# Editing a minibinder against response regulator Rcp1

The target is the response regulator Rcp1 from Rubripirellula amarantea, or possibly one domain of it. The site is a helical face with neighbouring loops, and the binder is a helical protein of 77 residues.

Target sequence: MHPEQANLEKPIRCVMLVDDDSTDNFLHTRLLNRSGIVDEILVFEDAEAALDYLRAPVKQVDLICLDINMPRMTGLEFVNEFEGFWDPSQKKPLIVILTTSVEPSAIELTKKVPRLVAAEPKPLRLQLIETISKKYFRSDEIV

Starting binder sequence: MKNLTPQEKLEAELYEKLSAEAKAILAENDEEGRKAFLSKIKELHEKYNASEEFLDRAIDLFAAVHLIFKERRRKQQ

The predicted pose of the binder on its target:
């Protein structure tokens, strides 16, 4: 391994954005790229297509940023489908719900689904990604 | 504080104009102005060969406008 590559390795290798709003996807991709924390970003405007990818992923997804208010499939339905098919032999992605307004149902879901680690209002904030990176993707927990 | 180059001064002026426009869009609830705002940012970036820092700041302004309009639509339902 090249030393510079080891020092520049980003803590989150792959983030999946699941949101039917192309403008939100554009803005969130831009934030993630600017953060320096995320290596690759997969964008899905269709929840079913995102689930199909997760059934047989070409790249290991570390974090899913999930819009709860999507046509045809809600975020709750997405999480239920994902929990039902995930292969325990593979490392399971973390999930963050992003929504215009955080409702009690989203908060209750975070209590029931261990890999669902946050429900936050839009827009995606740098502080949230930094917190997730430090808590779940870093090995230096003492500093 | 760092000294501003002529280009940096131009970009600050362009940002102030975009900020005033965003404020007017929000005050007038101007959906068409909101929809066109990102395109206007891209046009200014190209026309003045503006820095990536200008583009970043201008897009952040658009993002704020975009989110406020989404919240307004949610509350009206």
């Amino acid at each position: 391994m090249h030393p510079e590559q080891a020092n520049l390795e980003k803590p989150i290798r792959c983030v999946m954005l699941v949101d039917d709003d192309s403008t939100d996807n554009f803005l969130h991709t831009r934030l993630l790229n600017r953060s320096g924390i995320v290596d690759e970003i997969l964008v899905f405007e269709d929840a079913e297509a995102a689930l199909d990818y997760l059934r047989a992923p070409v790249k290991q997804v570390d974090l899913i940023c999930l819009d709860i208010n999507m046509p045809r499939m809600t975020g709750l339905e997405f999480v239920n489908e994902f929990e039902g098919f995930w292969d325990p032999s593979q490392k399971k992605p973390l999930i963050v719900i992003l929504t215009t307004s955080v409702e009690p149902s989203a908060i209750e879901l975070t209590k029931k689904v261990p890999r669902l680690v946050a429900a936050e209002p839009k827009p995606l904030r740098l502080q949230l990604i930094e917190t997730i990176s430090k808590k779940y993707f870093r090995s230096d927990e003492i500093v | 504080m760092k000294n501003l180059t002529p280009q940096e001064k131009l970009e600050a002026e362009l940002y102030e104009k975009l900020s005033a426009e965003a404020k007017a869009i929000l005050a007038e609830n101007d959906e068409e102005g909101r929809k066109a705002f990102l395109s206007k940012i891209k046009e200014l970036h190209e026309k003045y060969n503006a820095s990536e820092e200008f583009l970043d700041r201008a897009i952040d302004l658009f993002a704020a406008v975009h989110l406020i309009f989404k919240e307004r639509r949610r509350k009206q339902q």

The target's helix offers T23, F26 and L27 for packing, with acidic D24 and loop residue D21 at one end and basic R30 and R34 at the other. Nearby loops supply T100, S101, K122 and P123. The binder meets this surface mainly through helix 3.

All structures and changes in binding here are computed, and none is confirmed by measurement. Every edit is to the binder, and each trial is compared with the current lead, initially the starting design.

## Trial 1: L55H and E71P

L55 grazes target R30, and E71 rests against target T100, both from helix 3. What happens with histidine and proline in their places?

The variant comes out behind in the prediction, with no reliable placement on the target. Proline lacks a backbone hydrogen-bond donor and may disrupt the helix, though histidine could also contribute.

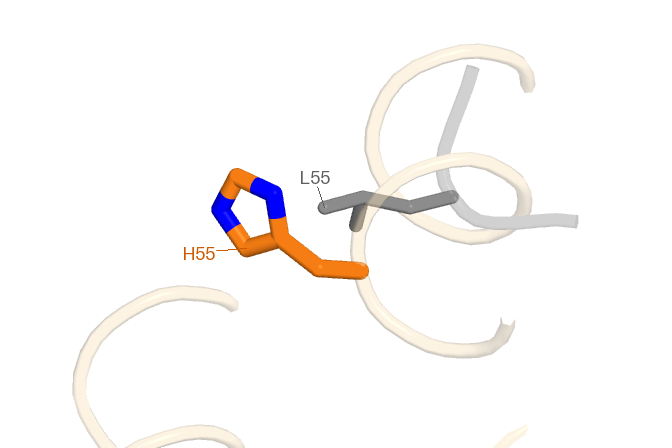
L55H, with no target residue near enough to draw; close-ups show old side chains in gray, new ones in orange and target residues in blue. These views use one predicted model apiece and draw its polar contacts as dashes; the discussion ignores those that don't recur across predictions.

## Trial 2: I59D, L67P and E71Q

I59 packs against target F26 and R30, L67 against K122 and P123, and E71 against T100. How do aspartate, proline and glutamine fare here?

In the prediction they come out behind, and the binding pose is uncertain. A charge beside an aromatic ring and a proline within helix 3 are both plausible costs.

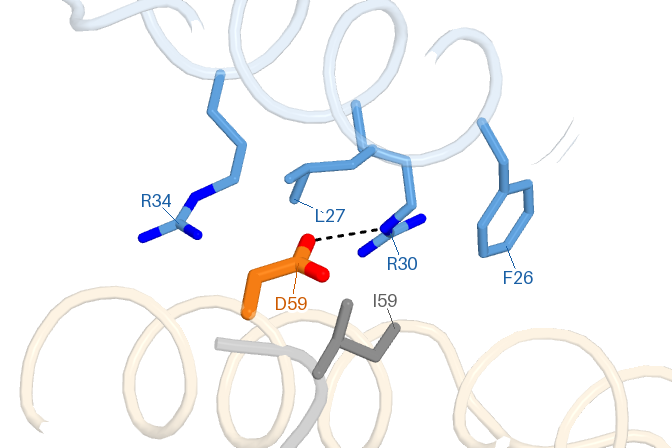
I59D beside target F26, L27, R30 and R34.

## Trial 3: L55E, D56L and L67Q

D56 forms salt bridges with target R30 and R34, while L55 brushes R30 and L67 meets K122 and P123. What follows when the acid moves from 56 to 55 and position 67 turns polar?

This combination comes out behind in the prediction and cannot be placed with confidence. Leucine cannot pair with arginine, and an acid next door may be no substitute.

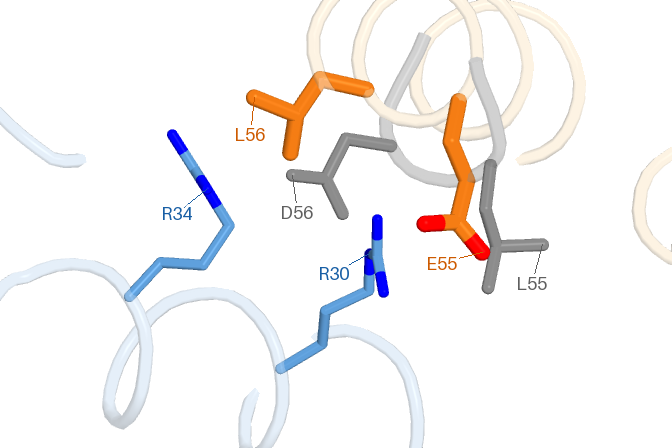
D56L and L55E with target R30 and R34.

## Trial 4: L55I, H66Y and L67I

H66 lies against target T23 and hydrogen-bonds to D24. L55 skims R30, and L67 covers K122 and P123. What do a tyrosine and two isoleucines do?

The prediction has them coming out behind, without a dependable pose. Tyrosine may be too long for histidine's place, and isoleucine's branching suits helices less well than leucine's.

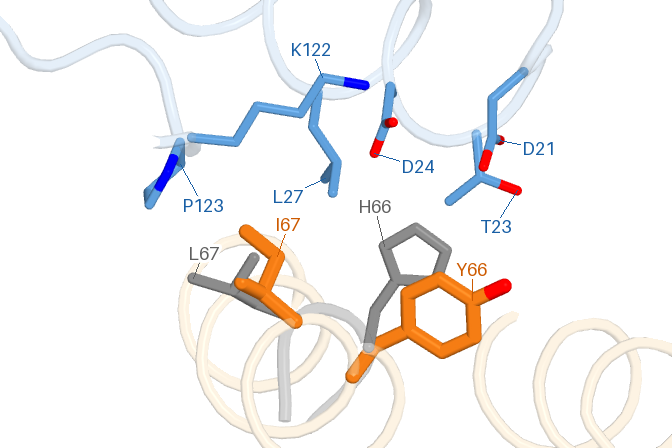
H66Y and L67I, overlaid on the earlier pose, near target D21, T23, D24, L27, K122 and P123.

## Trial 5: A63K and H66S

A63 sits against target L27, and H66 contacts T23 and D24. What if the first grows to lysine and the second shrinks to serine?

The pair comes out behind in the prediction, its position on the target unresolved. Lysine probably crowds a close hydrophobic contact, while serine may be too short to reach D24.

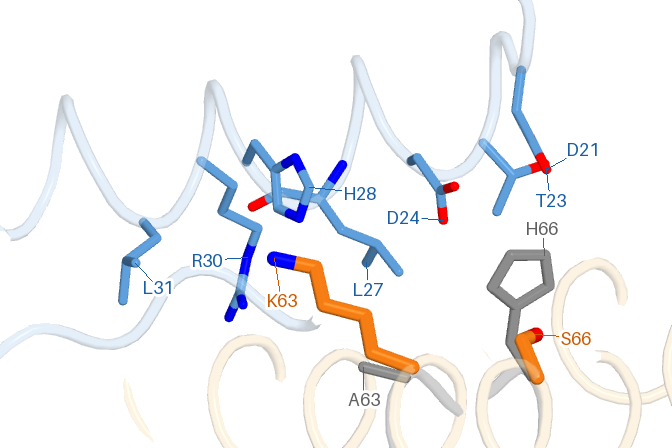
H66S and A63K, overlaid on the earlier pose, near target D21, T23, D24, L27, H28, R30 and L31.

## Trial 6: D56A

D56 pairs with both target arginines, R30 and R34, and also packs against R34. How does alanine compare?

Alone, this edit comes out behind in the prediction and yields no trustworthy pose. Alanine suits helices well, so the lost carboxylate is the likely cause.

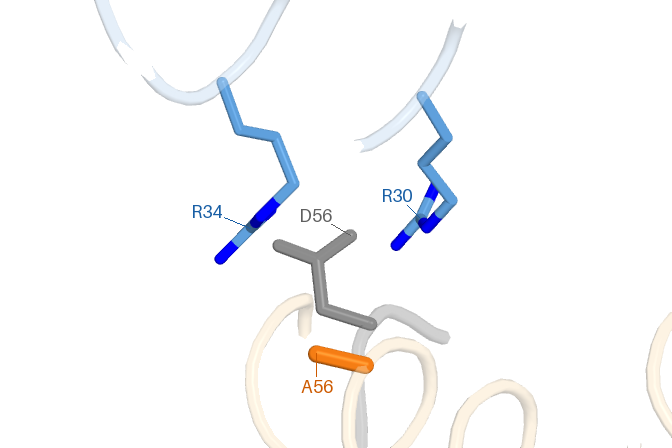
D56A with target R30 and R34.

## Trial 7: D56W, F62I and L67D

D56 bridges to target R30 and R34, F62 packs against T23 and L27, and L67 against K122 and P123. What comes of tryptophan, isoleucine and aspartate?

No clear docking emerges as the three come out behind in the prediction. The missing acid at 56 could suffice, so this says little about the other edits.

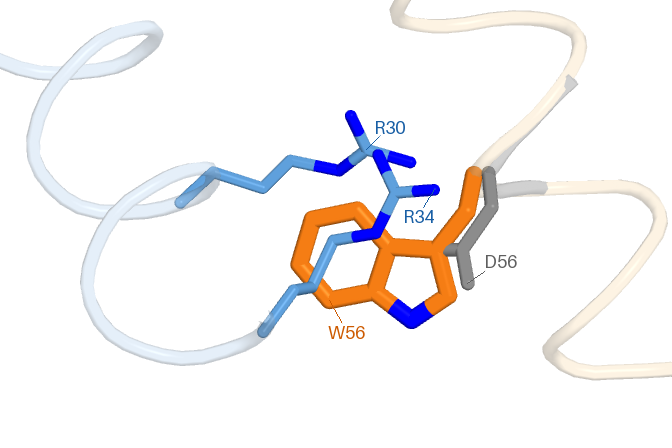
D56W, overlaid on the earlier pose, with target R30 and R34.

## Trial 8: I59Q and H66T

I59 lies on target F26 and R30, and H66 touches T23 and bonds to D24. How do glutamine and threonine serve instead?

They come out behind in the prediction, leaving the pose in doubt. Glutamine may cover F26 poorly, and threonine lacks histidine's reach, but their effects cannot be separated.

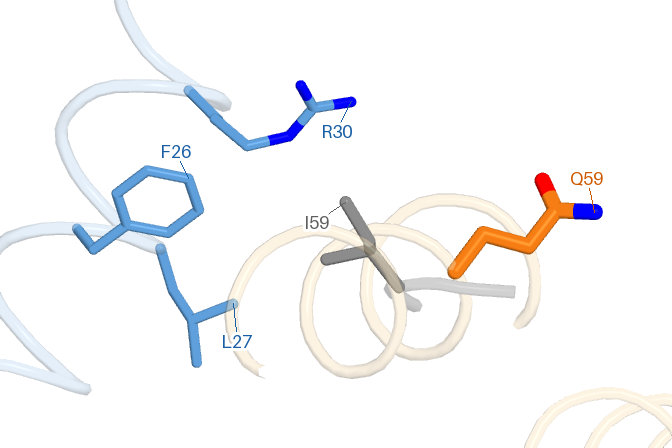
I59Q near target F26, L27 and R30.

## Trial 9: D56G

What happens when D56, the partner of target R30 and R34, loses its side chain altogether?

Glycine comes out behind in the prediction, with no convincing pose. As with alanine, the salt bridges become impossible, and glycine may loosen the helix too.

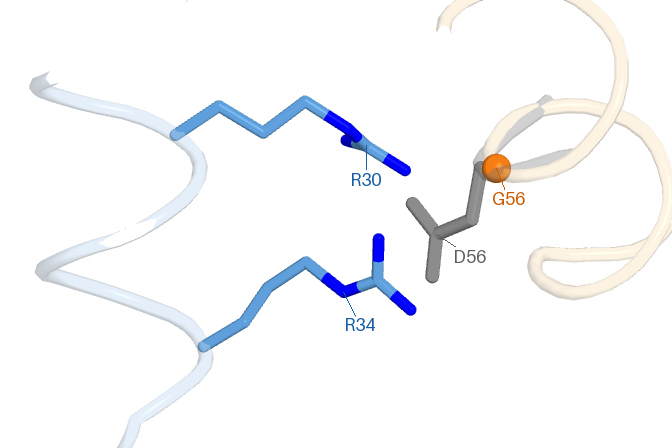
D56G with target R30 and R34.

## Trial 10: R34Y

The binder has its own R34, in helix 2, which makes no lasting contact with the target. What does tyrosine do there?

This edit comes out ahead in the prediction and enters the current lead. Y34 has no lasting target contact either, so the contacts leave the gain unexplained.

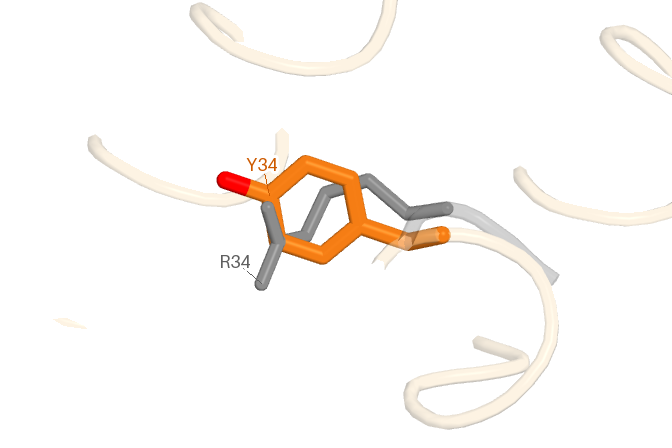
Binder edit R34Y, with no target residue near enough to draw.

## Trial 11: L38K and K70Y

L38 reaches target F26 from helix 2. K70 forms salt bridges with target D21 and D24, though it lies near the like-charged K122. How do lysine at 38 and tyrosine at 70 fare?

Together they come out behind in the prediction, and no pose is well supported. Losing the acid pairing may outweigh any relief from repulsion, and lysine is a less natural partner for F26.

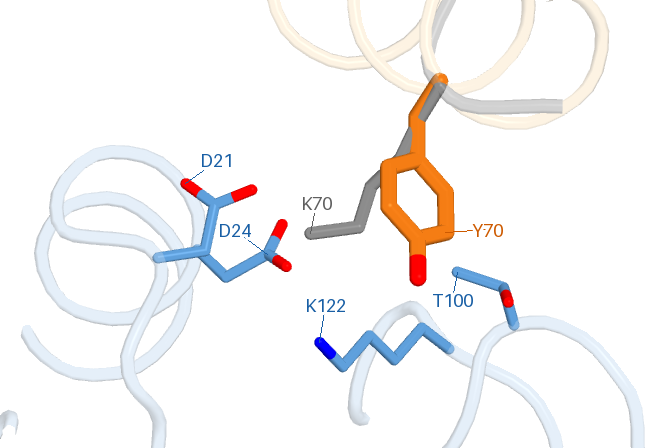
K70Y, overlaid on the earlier pose, near target D21, D24, T100 and K122.

## Trial 12: F62Y

F62 packs against target T23 and L27. What difference does an added hydroxyl make?

Tyrosine comes out behind in the prediction, with the binder's placement uncertain. The hydroxyl may lack room or a hydrogen-bond partner in this largely nonpolar spot.

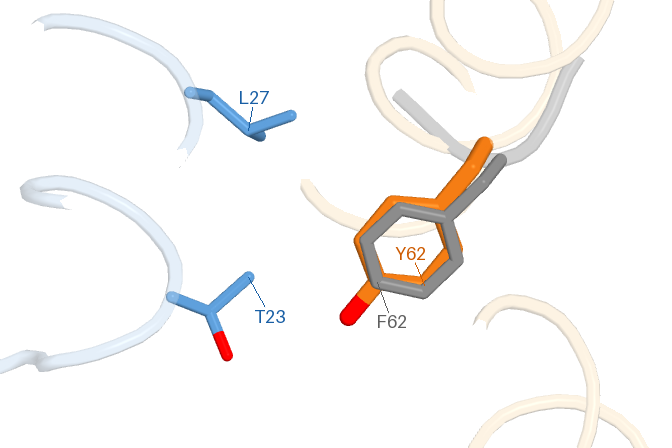
F62Y with target T23 and L27.

## Trial 13: L55Y, A64E and L67A

In the current lead, L55 packs against target R30, A64 has no persistent target contact, and L67 lies on K122 and P123. What do tyrosine, glutamate and alanine bring?

The trio comes out ahead in the prediction, and all three edits carry forward. Y55 still packs against R30, E64 meets P123 and forms a salt bridge with target R125, and A67 only grazes K122 and P123.

Elsewhere, binder E52 gains a salt bridge to R30, A63 reaches P123, and E71 hydrogen-bonds to T100. The new charge pairs may help, and a smaller residue at 67 may let the helix settle closer, but no edit can be credited alone.

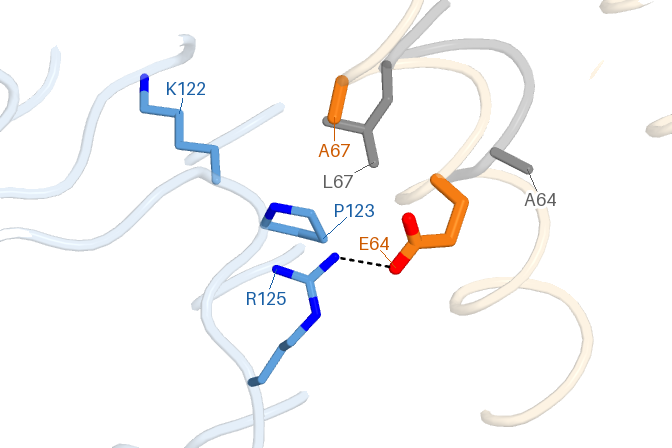
L67A and A64E near target K122, P123 and R125.

## Trial 14: L38E, I59F and F62H

L38 contacts target F26, I59 contacts F26 and R30, and F62 contacts T23 and L27. What happens with glutamate, phenylalanine and histidine?

The result comes out behind in the prediction. E38 only brushes T23 and F26, F59 adds L27 to its contacts, and H62 keeps the same partners, while binder H66 loses its packing against L27. More polar residues at 38 and 62 may suit this patch poorly, or F59 may crowd it.

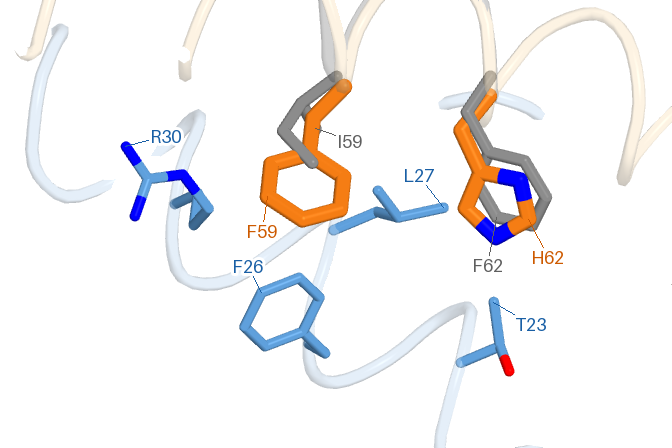
I59F and F62H near target T23, F26, L27 and R30.

## Trial 15: D56Q and K70E

D56 pairs with target R30 and R34 and also makes a backbone hydrogen bond with R34. K70 pairs with D21 and D24 and touches T100, near K122. What if one charge is neutralized and the other reversed?

In the prediction, the variant comes out behind. Q56 hydrogen-bonds to R30 and packs against R34 without salt bridges, and binder D60 also loses its bridge to R34. E70 sits near the like-charged D21. Poorer charge matching at both ends is the likely reason.

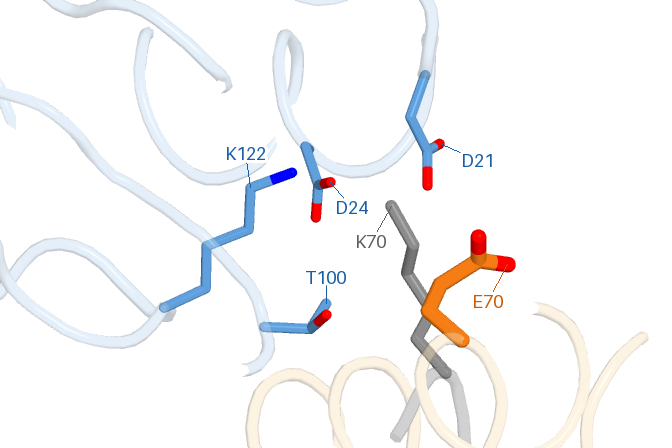
K70E near target D21, D24, T100 and K122.

## Trial 16: L38F, A63L and H66S

L38 touches target F26, and A63 fits against L27 and P123. H66 hydrogen-bonds to D21 and D24 while packing against T23 and L27. How do two larger residues and a smaller one fare?

They come out far behind in the prediction, with no credible pose. Leucine may overfill the space at 63, and serine probably cannot reproduce histidine's contacts. Phenylalanine's share is unknown.

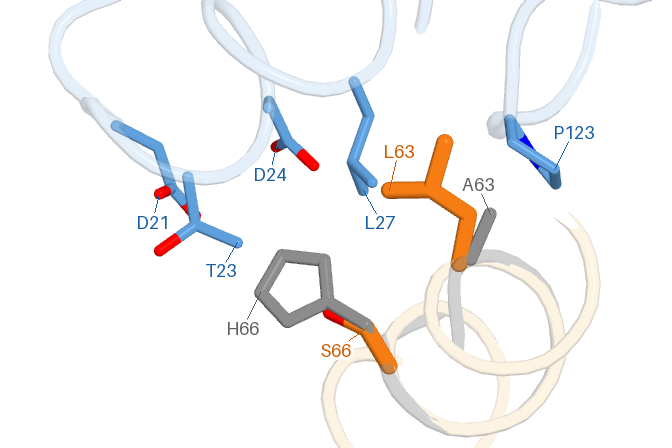
A63L and H66S, overlaid on the earlier pose, near target D21, T23, D24, L27 and P123.

## Trial 17: E71R

E71 hydrogen-bonds to target T100. What does the longer, oppositely charged arginine do?

Arginine comes out ahead in the prediction and joins the current lead. R71 packs against T100 and hydrogen-bonds to the backbones of T100 and K122. Binder R74 also gains contact with T100, while L38 loses F26. Arginine's reach and ability to donate bonds to backbone carbonyls probably explain the gain.

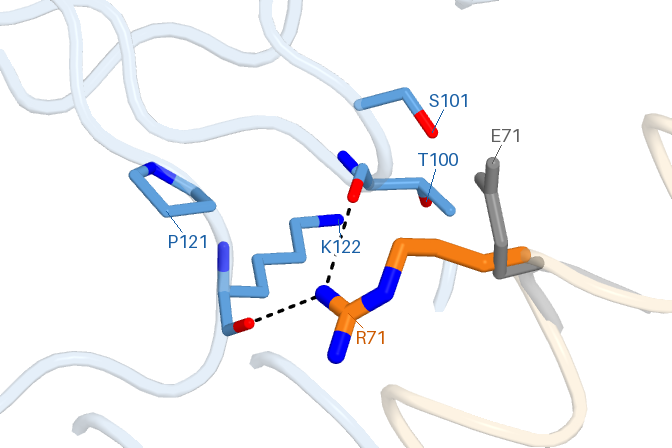
E71R near target T100, S101, P121 and K122.

## Trial 18: K9R and I68T

Neither K9 in helix 1 nor I68 in helix 3 touches the target consistently. What follows from arginine and threonine there?

The prediction has this pair coming out ahead, and both edits stay. Neither new residue makes a stable target contact, though binder L38 regains F26. Any effect is presumably indirect.

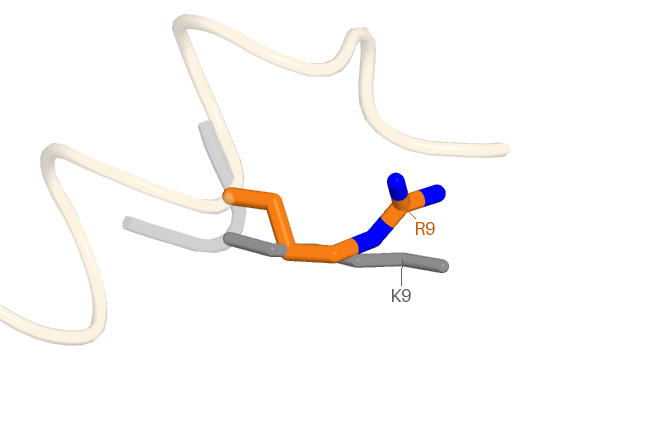
K9R, with no target residue near enough to draw.

## The whole complex

The best design carries K9R, R34Y, L55Y, A64E, L67A, I68T and E71R. It comes out far ahead of the start in the prediction, with a confidently modelled interface.

Final binder sequence: MKNLTPQERLEAELYEKLSAEAKAILAENDEEGYKAFLSKIKELHEKYNASEEFYDRAIDLFAEVHATFKRRRRKQQ

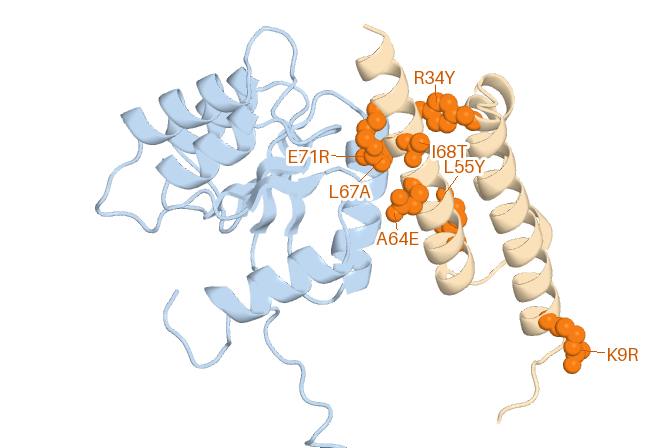
The final complex, with the target pale blue, the binder pale orange and side chains that differ from the start as orange spheres.

## What this target wants from a binder

The predictions favor matched charges around a nonpolar centre. Binder acids at 52, 56 and 60 meet target R30 and R34, with D56 the best supported by single edits. E64 pairs with target R125. At the other end, binder H66 and K70 engage target D21 and D24, and R71 bonds to the backbones of target T100 and K122.

In the centre, the favored binder places L38 and I59 on target F26, F62 on T23 and L27, and Y55 along R30. Small alanines at 63 and 67 fit against target L27, P123 and K122.

The predictions disfavor removing the acid at 56 or adding a hydroxyl to F62. On weaker evidence from combined edits, they also disfavor prolines in helix 3, bulk at 63, polar residues at 38 and 59, and replacing H66 or K70.